A lone arginine stands out on a helical surface otherwise rich in glutamate and alanine. That surface belongs to our target, the damage-inducible protein DinB from Bacteroidota, and our binder is a nanobody. Every structure and outcome we discuss is computed, with nothing measured at the bench.

The target: MQLNEMLISELEKEAASTRKILAAVPNGQYEYKPHEKSMPLGRLATHVAELPIWVSRALGENYDMQGNPLPRPVMDNTEALLAFFEERLTAAKEALNNVTNEQLQEDWSLTRGEHVISKASRFDTMRSWMLNHQVHHRGQLSVYLRLLDVPVPGMYGPSADDILARQAAAEQKA

The starting nanobody: QVQLQESGGGLVQPGGSLRLSCAASGTIFGLLAMGWYRQAPGKERELVASIFGEDLTLYAESVEGRFTISRDNVKNTLYLQMNSLKPEDTAMYYCRDYITNSWGQGTQVTVSS

The predicted pose of the binder on its target:
């Protein structure tokens, strides 16, 4: 089984869900915070969109954050957010095209000086820091949308908004 | 402008159809984040339709059900199929690449008797 083909397939399948929820982020609300300790909506949404970069990072050299802080880009509108996601996703898929199982099974490290933040195979790093991480933050994003009274798209099943729309459509039929 | 070139505009009767094209050169992202905008005289430029990735298309309410955005990655061309045209659709139509923030020069659509 080719591990790179598995990763590309999952990236593509998950991208449909990610596009839907990023498209739902309302323009003009990017500074909204549900709590003082929470990220602003724009920061959270940009973080979701950026996560495919971890595929490219985990295929490179070990990364030491000491003296090399991770960039923190911020998009301020939904069209830019979606474009940013597409750019990051495309780069991730291209980076995987010729990657071997042996390369993906090599250890990769994220450190801050002597402190080890993460050490795992490149494959497991991508599972954790990209795929699982994106699902986690999409879950947070759905709550932000609910609190803003924005229709929430279904992910792995229909949302309440999807169900209500189906009921409304059925009632319009005579 | 050299990167994006619109065509296919013209004069059409109400209820008619046109297909706009936007030929792209220099893009390496396969038209993954594109939009059509329009600007009528005396009005602000407004979004008409956009396409993101493989499966997301978005439409302004005023054109939903009548207009269809699509692309052909072999020809590197974005399309806007416009059906059931109304006088209110009269405008200069522009394509936009969101990744490079590039615009074409526009193509005029005029809907009148």
């Amino acid at each position: 089984m080719q591990l790179n083909e598995m990763l590309i397939s999952e990236l593509e399948k998950e991208a449909a869900s990610t596009r839907k929820i990023l498209a739902a982020v309302p323009n003009g609300q990017y500074e909204y915070k549900p709590h003082e300790k929470s990220m602003p909506l724009g920061r959270l949404a940009t973080h979701v969109a950026e996560l495919p970069i971890w595929v490219s990072r985990a295929l490179g050299e070990n990364y030491d954050m000491q003296g090399n802080p991770l960039p923190r880009p911020v998009m301020d509108n939904t069209e830019a957010l979606l474009a940013f996601f597409e750019e990051r996703l495309t780069a991730a898929k291209e980076a995987l095209n010729n990657v071997t199982n042996e390369q993906l099974q090599e250890d990769w490290s994220l450190t801050r000086g002597e402190h080890v933040i993460s050490k795992a195979s490149r494959f497991d790093t991508m599972r954790s820091w990209m795929l699982n991480h994106q699902v986690h933050h999409r879950g947070q994003l759905s709550v932000y949308l609910r609190l803003l009274d924005v229709p929430v798209p279904g992910m792995y099943g229909p949302s309440a908004d999807d169900i209500l729309a189906r009921q409304a459509a059925a009632e319009q039929k005579a | 402008q050299v990167q994006l070139q619109e065509s296919g505009g013209g004069l059409v009767q109400p209820g008619g159809s046109l297909r706009l094209s936007c030929a792209a050169s220099g893009t390496i992202f396969g038209l993954l984040a594109m939009g059509w905008y329009r600007q009528a005289p005396g009005k602000e430029r407004e979004l008409v339709a956009s396409i993101f990735g493989e499966d997301l298309t978005l439409y302004a309410e005023s054109v939903e059900g009548r207009f269809t955005i699509s692309r052909d990655n072999v020809k590197n061309t974005l399309y806007l199929q416009m059906n059931s045209l109304k006088p209110e659709d009269t405008a200069m139509y522009y394509c936009r690449d969101y990744i490079t923030n590039s615009w074409g020069q526009g193509t005029q659509v005029t809907v009148s008797s």

Numbering is sequential along each chain, with no antibody scheme. Edits are always in the binder, and each mutant is compared with the baseline, the best design so far.

## G53E + L56I

In the binder's CDR2, G53 grazes target R19 and E86, while L56 rests against R19, A23 and L82. The pair ranks far lower, and no reliable pose emerges. A glutamate may crowd the glycine's place and repel E86.

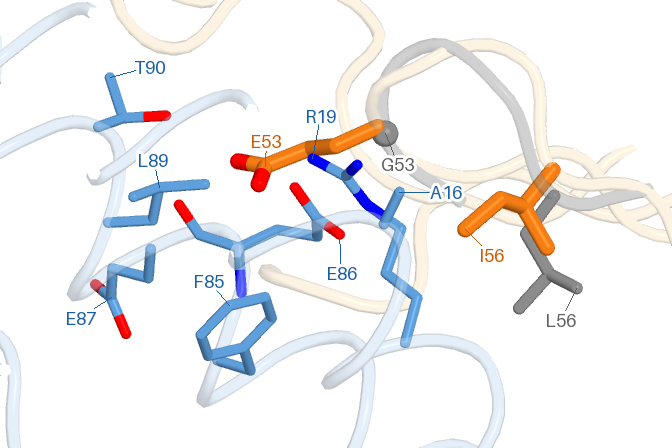
G53E and L56I overlaid on the baseline pose near R19 and E86, with old side chains gray, new ones orange and target residues blue. Throughout, dashed lines are the polar contacts of just the one model drawn; the description keeps to bonds found in a majority of the models.

## G53R + I99S

Now G53 becomes arginine, and CDR3's I99, which covers target A83, becomes serine. The calculation strongly disfavors this. The binder sits differently, with R53 brushing target E86, E87 and T90, and S99 hydrogen-bonding to R88. That bond seems a poor trade for the original fit.

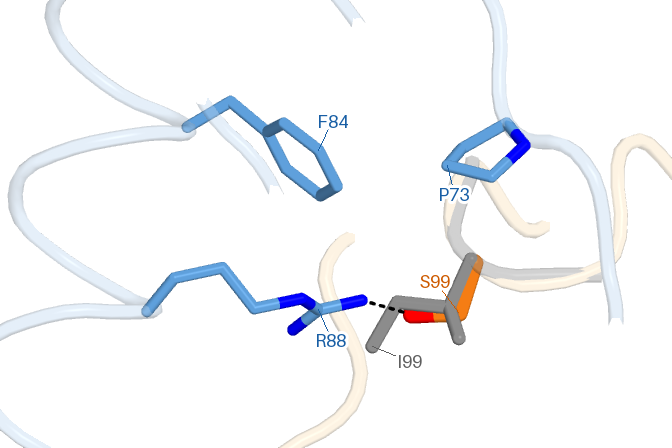
I99S near target P73, F84 and R88, with the old binder overlaid on the new pose.

## F29S + F52Y

CDR1's F29 lies against target E87, and CDR2's F52 against E79 and L82. This mutant ranks much lower and has no dependable placement. Serine removes a ring and tyrosine adds a hydroxyl near a nonpolar contact; either could be costly.

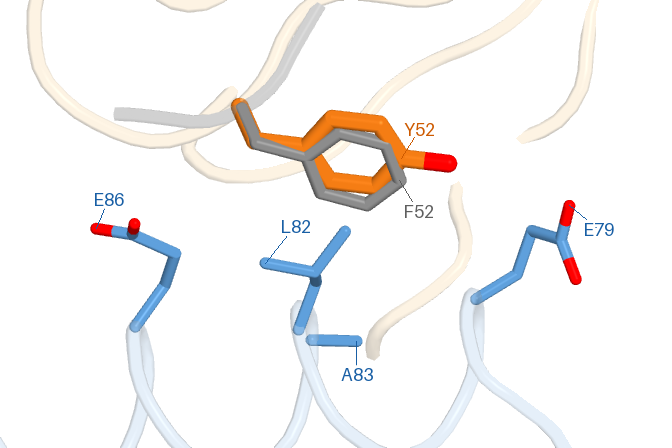
F52Y overlaid on the baseline pose near target E79 and L82.

## G53K + L56D

We return to G53, beside target R19 and E86, and L56, against R19, A23 and L82. The charged pair is heavily disfavored, leaving the pose unresolved. Aspartate might suit R19, but it probably cannot replace leucine's nonpolar surface.

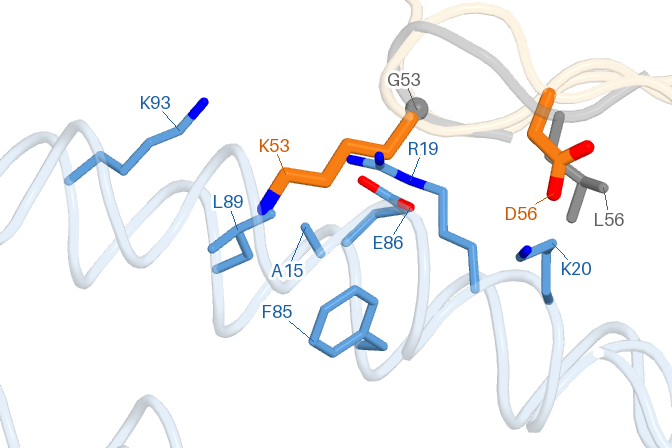
G53K and L56D overlaid on the baseline pose near target R19 and E86.

## F29Y + Y98F

Here a hydroxyl is added to F29, which touches target E87, and removed from CDR3's Y98, which touches E79. The mutant ranks higher and becomes the baseline. Y29 keeps its contact and hydrogen-bonds to E87; F98 stays on E79, joined by the binder's framework L47. The new bond or closer packing could explain the gain.

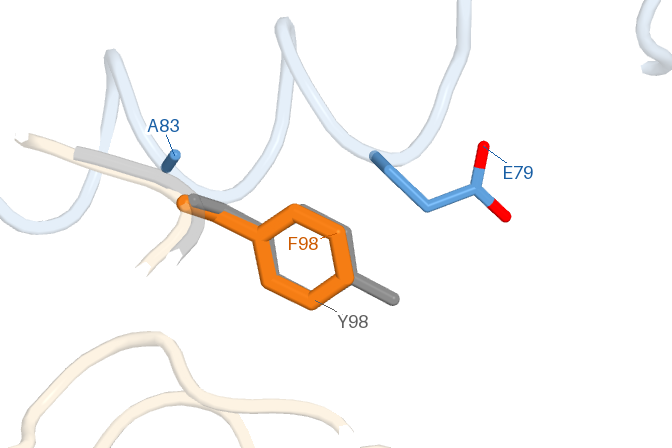
Y98F beside target E79 and A83.

## Y29F + L32V

Next we remove the hydroxyl with which Y29 bonds to target E87, and shorten CDR1's L32, which meets T90. The ranking is about level, so the baseline stays. F29 still touches E87, while V32 and the binder's F52 pick up E86. Either the hydrogen bond matters little or these contacts compensate.

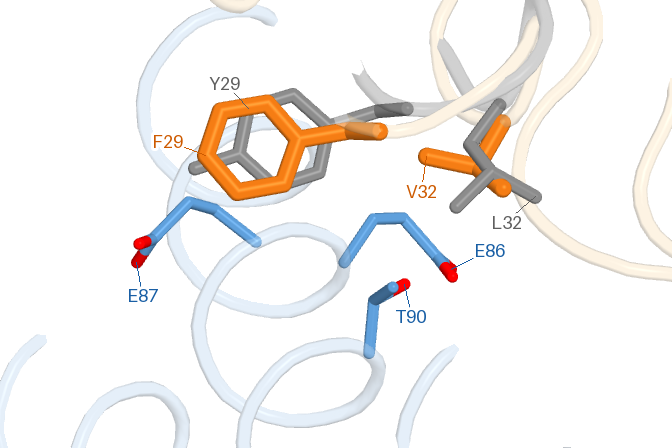
Y29F and L32V beside target E86, E87 and T90.

## D55A + F98L

CDR2's D55 touches target A16 and forms a salt bridge with R19; F98 leans on E79. The calculation ranks this far lower and cannot place the binder with confidence. Losing the charge pair, the ring or both may be responsible.

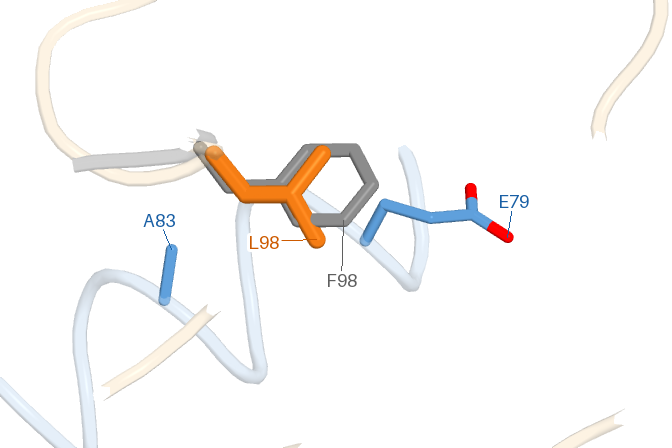
F98L overlaid on the baseline pose near target E79 and A83.

## F52K + F98L

Both binder rings touch target E79, and F52 also reaches L82. Replacing them is strongly disfavored, with no trustworthy pose. Lysine complements an acidic surface in principle, but a glutamate also has a carbon stalk, which a flat ring may cover better.

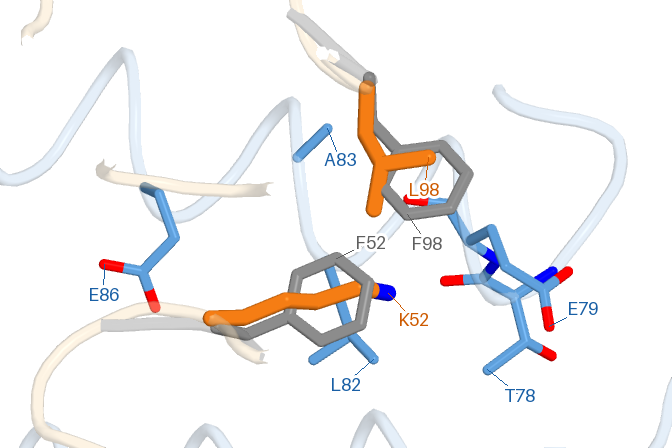
F52K and F98L overlaid on the baseline pose near target E79 and L82.

## I28E + L32I

In CDR1, I28 has no lasting target contact, and L32 meets target T90. The calculation favors this mutant, and we carry it forward as the baseline. I32 sits against E86, and the binder's Y29 extends to E94, so the loop may be better seated. E28 lies near the like-charged E87, and its contacts explain no benefit.

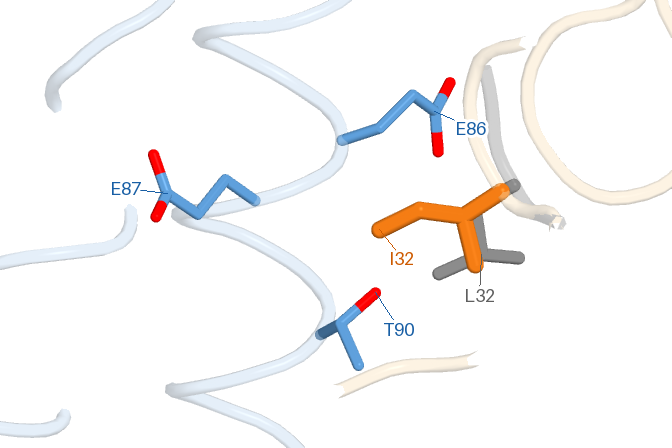
L32I beside target E86, E87 and T90.

## I32Y + F98Y

I32 rests on target E86 and F98 on E79. With tyrosine at both, the design ranks lower. Y32 only skims E86, while Y98 hydrogen-bonds to E79 and touches A83. Binder Y37 also bonds to E79, and L58 reaches it, but Y29 leaves E87, F52 leaves E79, and A33 shifts from A83 to E86. The lost packing apparently outweighs the new bonds.

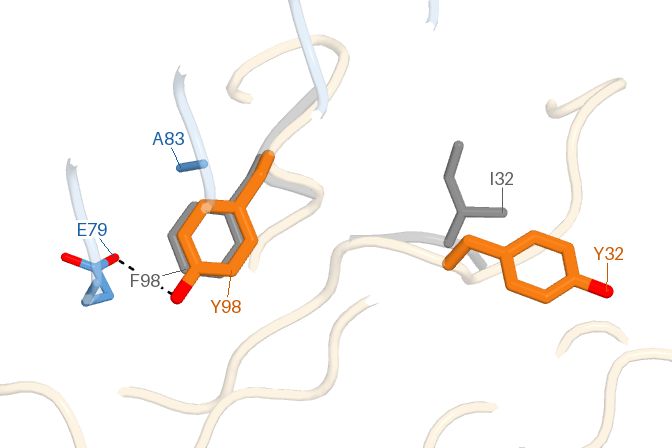
F98Y and I32Y near target E79 and A83, with the old binder overlaid on the new pose.

## I32Y + F52Y

Again I32, on target E86, becomes tyrosine, this time with F52, on E79 and L82. The result ranks far lower. Y32 hardly reaches E86 and T90, and Y52 keeps only L82. Binder Y29 loses T90 and E94, and F98 loses E79, suggesting that added bulk disturbs neighboring contacts.

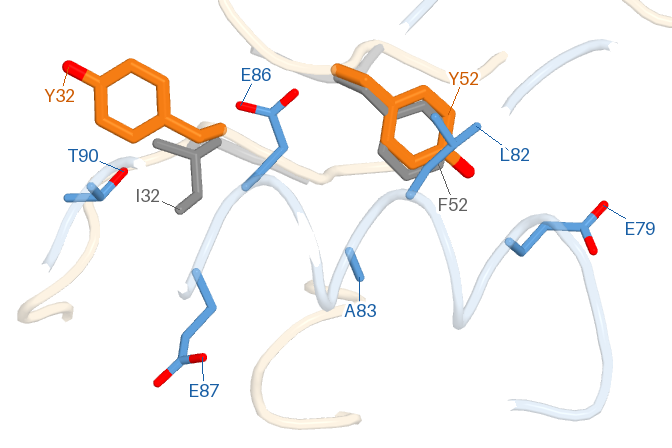
F52Y and I32Y near target E79, L82 and E86.

## Y29D + I99L

In the baseline, Y29 stretches across target E87, T90, A91 and E94, and I99 covers A83 and E87. The pair is sharply disfavored and yields no credible pose. Aspartate likely sacrifices broad contact while bringing negative charge among glutamates; leucine's share is unknown.

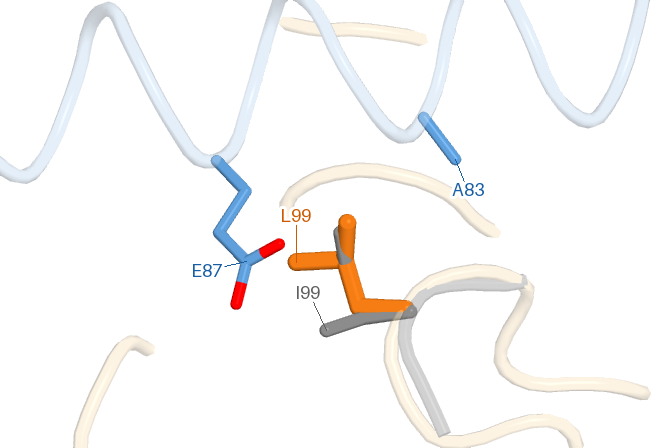
I99L overlaid on the baseline pose near target A83 and E87.

## F52Y + L56S

These binder residues share target L82, with F52 also on E79 and L56 on R19. The mutant falls far down the ranking, without a settled pose. Both edits add polarity around a leucine that probably prefers nonpolar company.

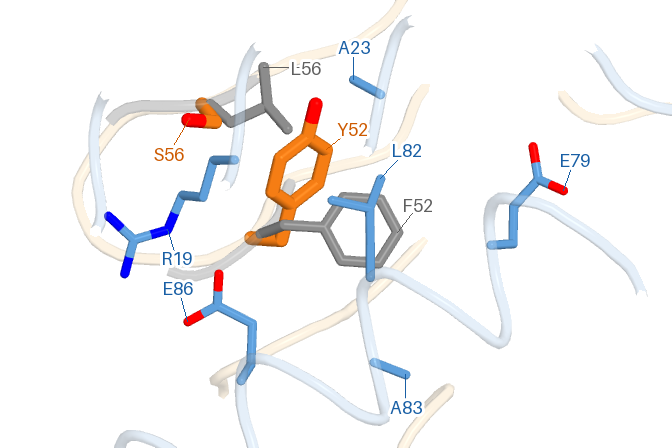
F52Y and L56S overlaid on the baseline pose near target R19, E79 and L82.

## Y29R + E54D

Y29 spans the target helix from E87 to E94, whereas CDR2's E54 just brushes R19. The calculation strongly disfavors this and offers no firm placement. Arginine's opposite charge may not make up for the ring, though the shorter acid could also matter.

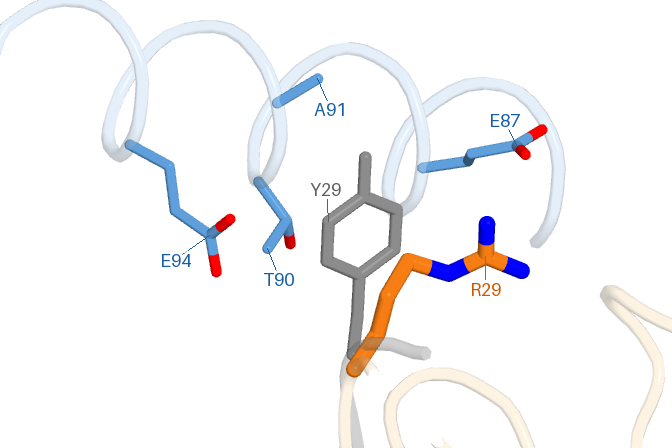
Y29R overlaid on the baseline pose near target E87, T90, A91 and E94.

## I32Y + F98H

The binder's I32 meets target E86, and F98 meets E79. This combination ranks much lower, and its pose is uncertain. Every mutant with Y32 has ranked lower, hinting that it is too large, but the smaller, more polar ring at 98 is also suspect.

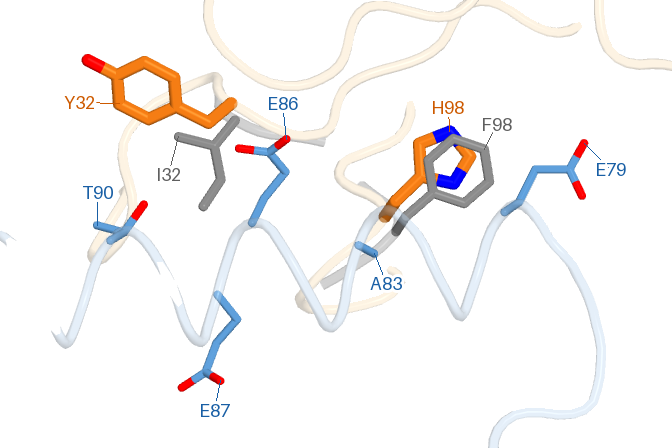
F98H and I32Y near target E79, A83 and E86.

## Y29F + G53L

We edit Y29, lying along target E87 to E94, and G53, close to R19 and E86. The mutant is heavily disfavored, with no convincing pose. Phenylalanine at 29 was tolerated in an earlier setting, so suspicion falls on leucine, which may lack room.

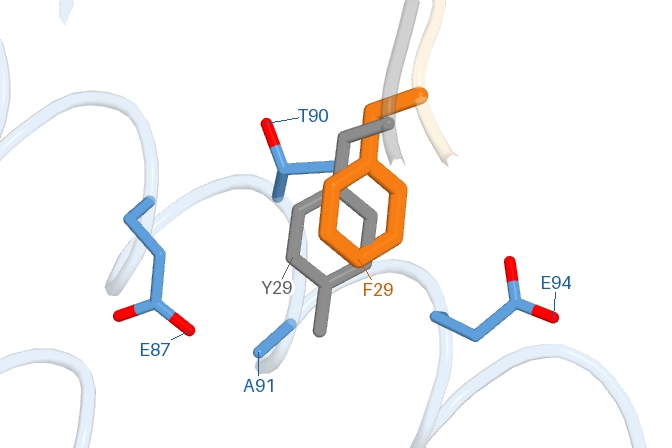
Y29F beside target E87, T90, A91 and E94.

## F52L + G53L

F52 covers target E79 and L82, and its neighbor G53 lightly touches R19 and E86. The leucine pair ranks far lower and finds no reliable placement. Nonpolar character alone seems insufficient; the ring's shape or glycine's backbone freedom may be needed.

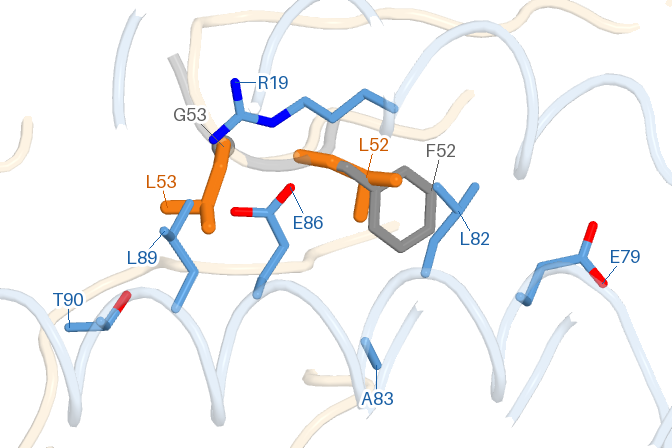
F52L and G53L overlaid on the baseline pose near target R19, L82 and E86.

## L58I + I99T

CDR2's L58 makes faint contact with target A23 and L82, while I99 sits on A83 and E87. The calculation strongly disfavors the pair, and the pose is in doubt. Threonine plausibly gives up nonpolar cover over A83, although isoleucine at 58 may contribute.

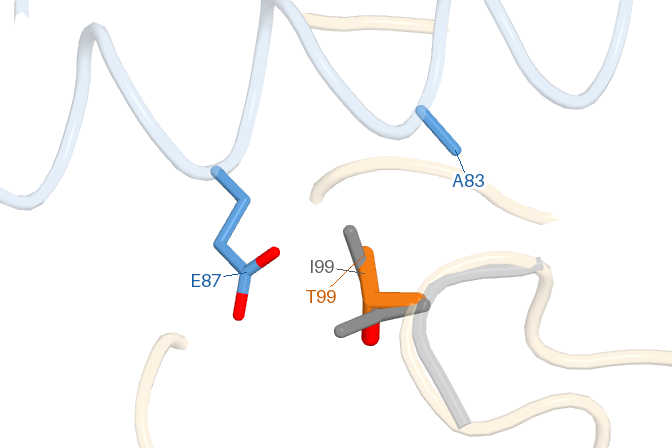
I99T overlaid on the baseline pose near target A83 and E87.

## What the predictions favor

The best design carries I28E + F29Y + L32I + Y98F. It ranks far higher than the start, with a confidently predicted interface.

Its sequence: QVQLQESGGGLVQPGGSLRLSCAASGTEYGLIAMGWYRQAPGKERELVASIFGEDLTLYAESVEGRFTISRDNVKNTLYLQMNSLKPEDTAMYYCRDFITNSWGQGTQVTVSS

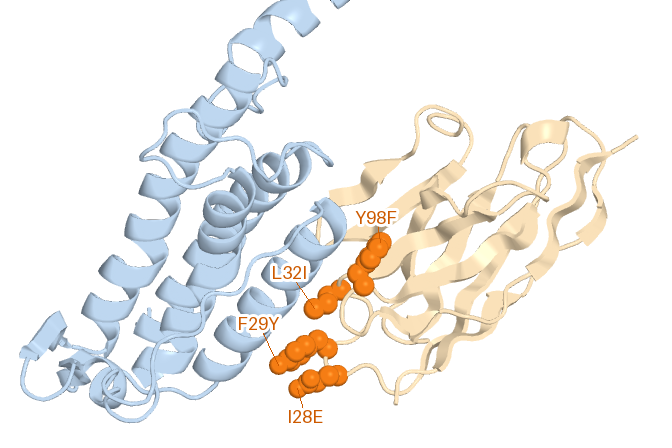
The final complex, target pale blue and binder pale orange, with side chains changed from the start as orange spheres.

Although this site is acidic, the predictions favor covering it with rings and compact nonpolar side chains. On the binder, that means an aromatic at 29 along target E87 to E94, and phenylalanines at 52 and 98 around E79, supported by L47. Binder I32 suits target E86, A33 and I99 cover A83, and L56 lies between R19 and L82. The lone arginine, R19, has its salt-bridge partner in binder D55.

Edits always came in pairs, so individual lessons remain inferences. The predictions favor keeping glycine at 53 and avoiding tyrosine at 32 or 52, charged replacements for the rings, and small polar residues at 56 or 99. New hydrogen bonds appear to be worth little here when they cost packing.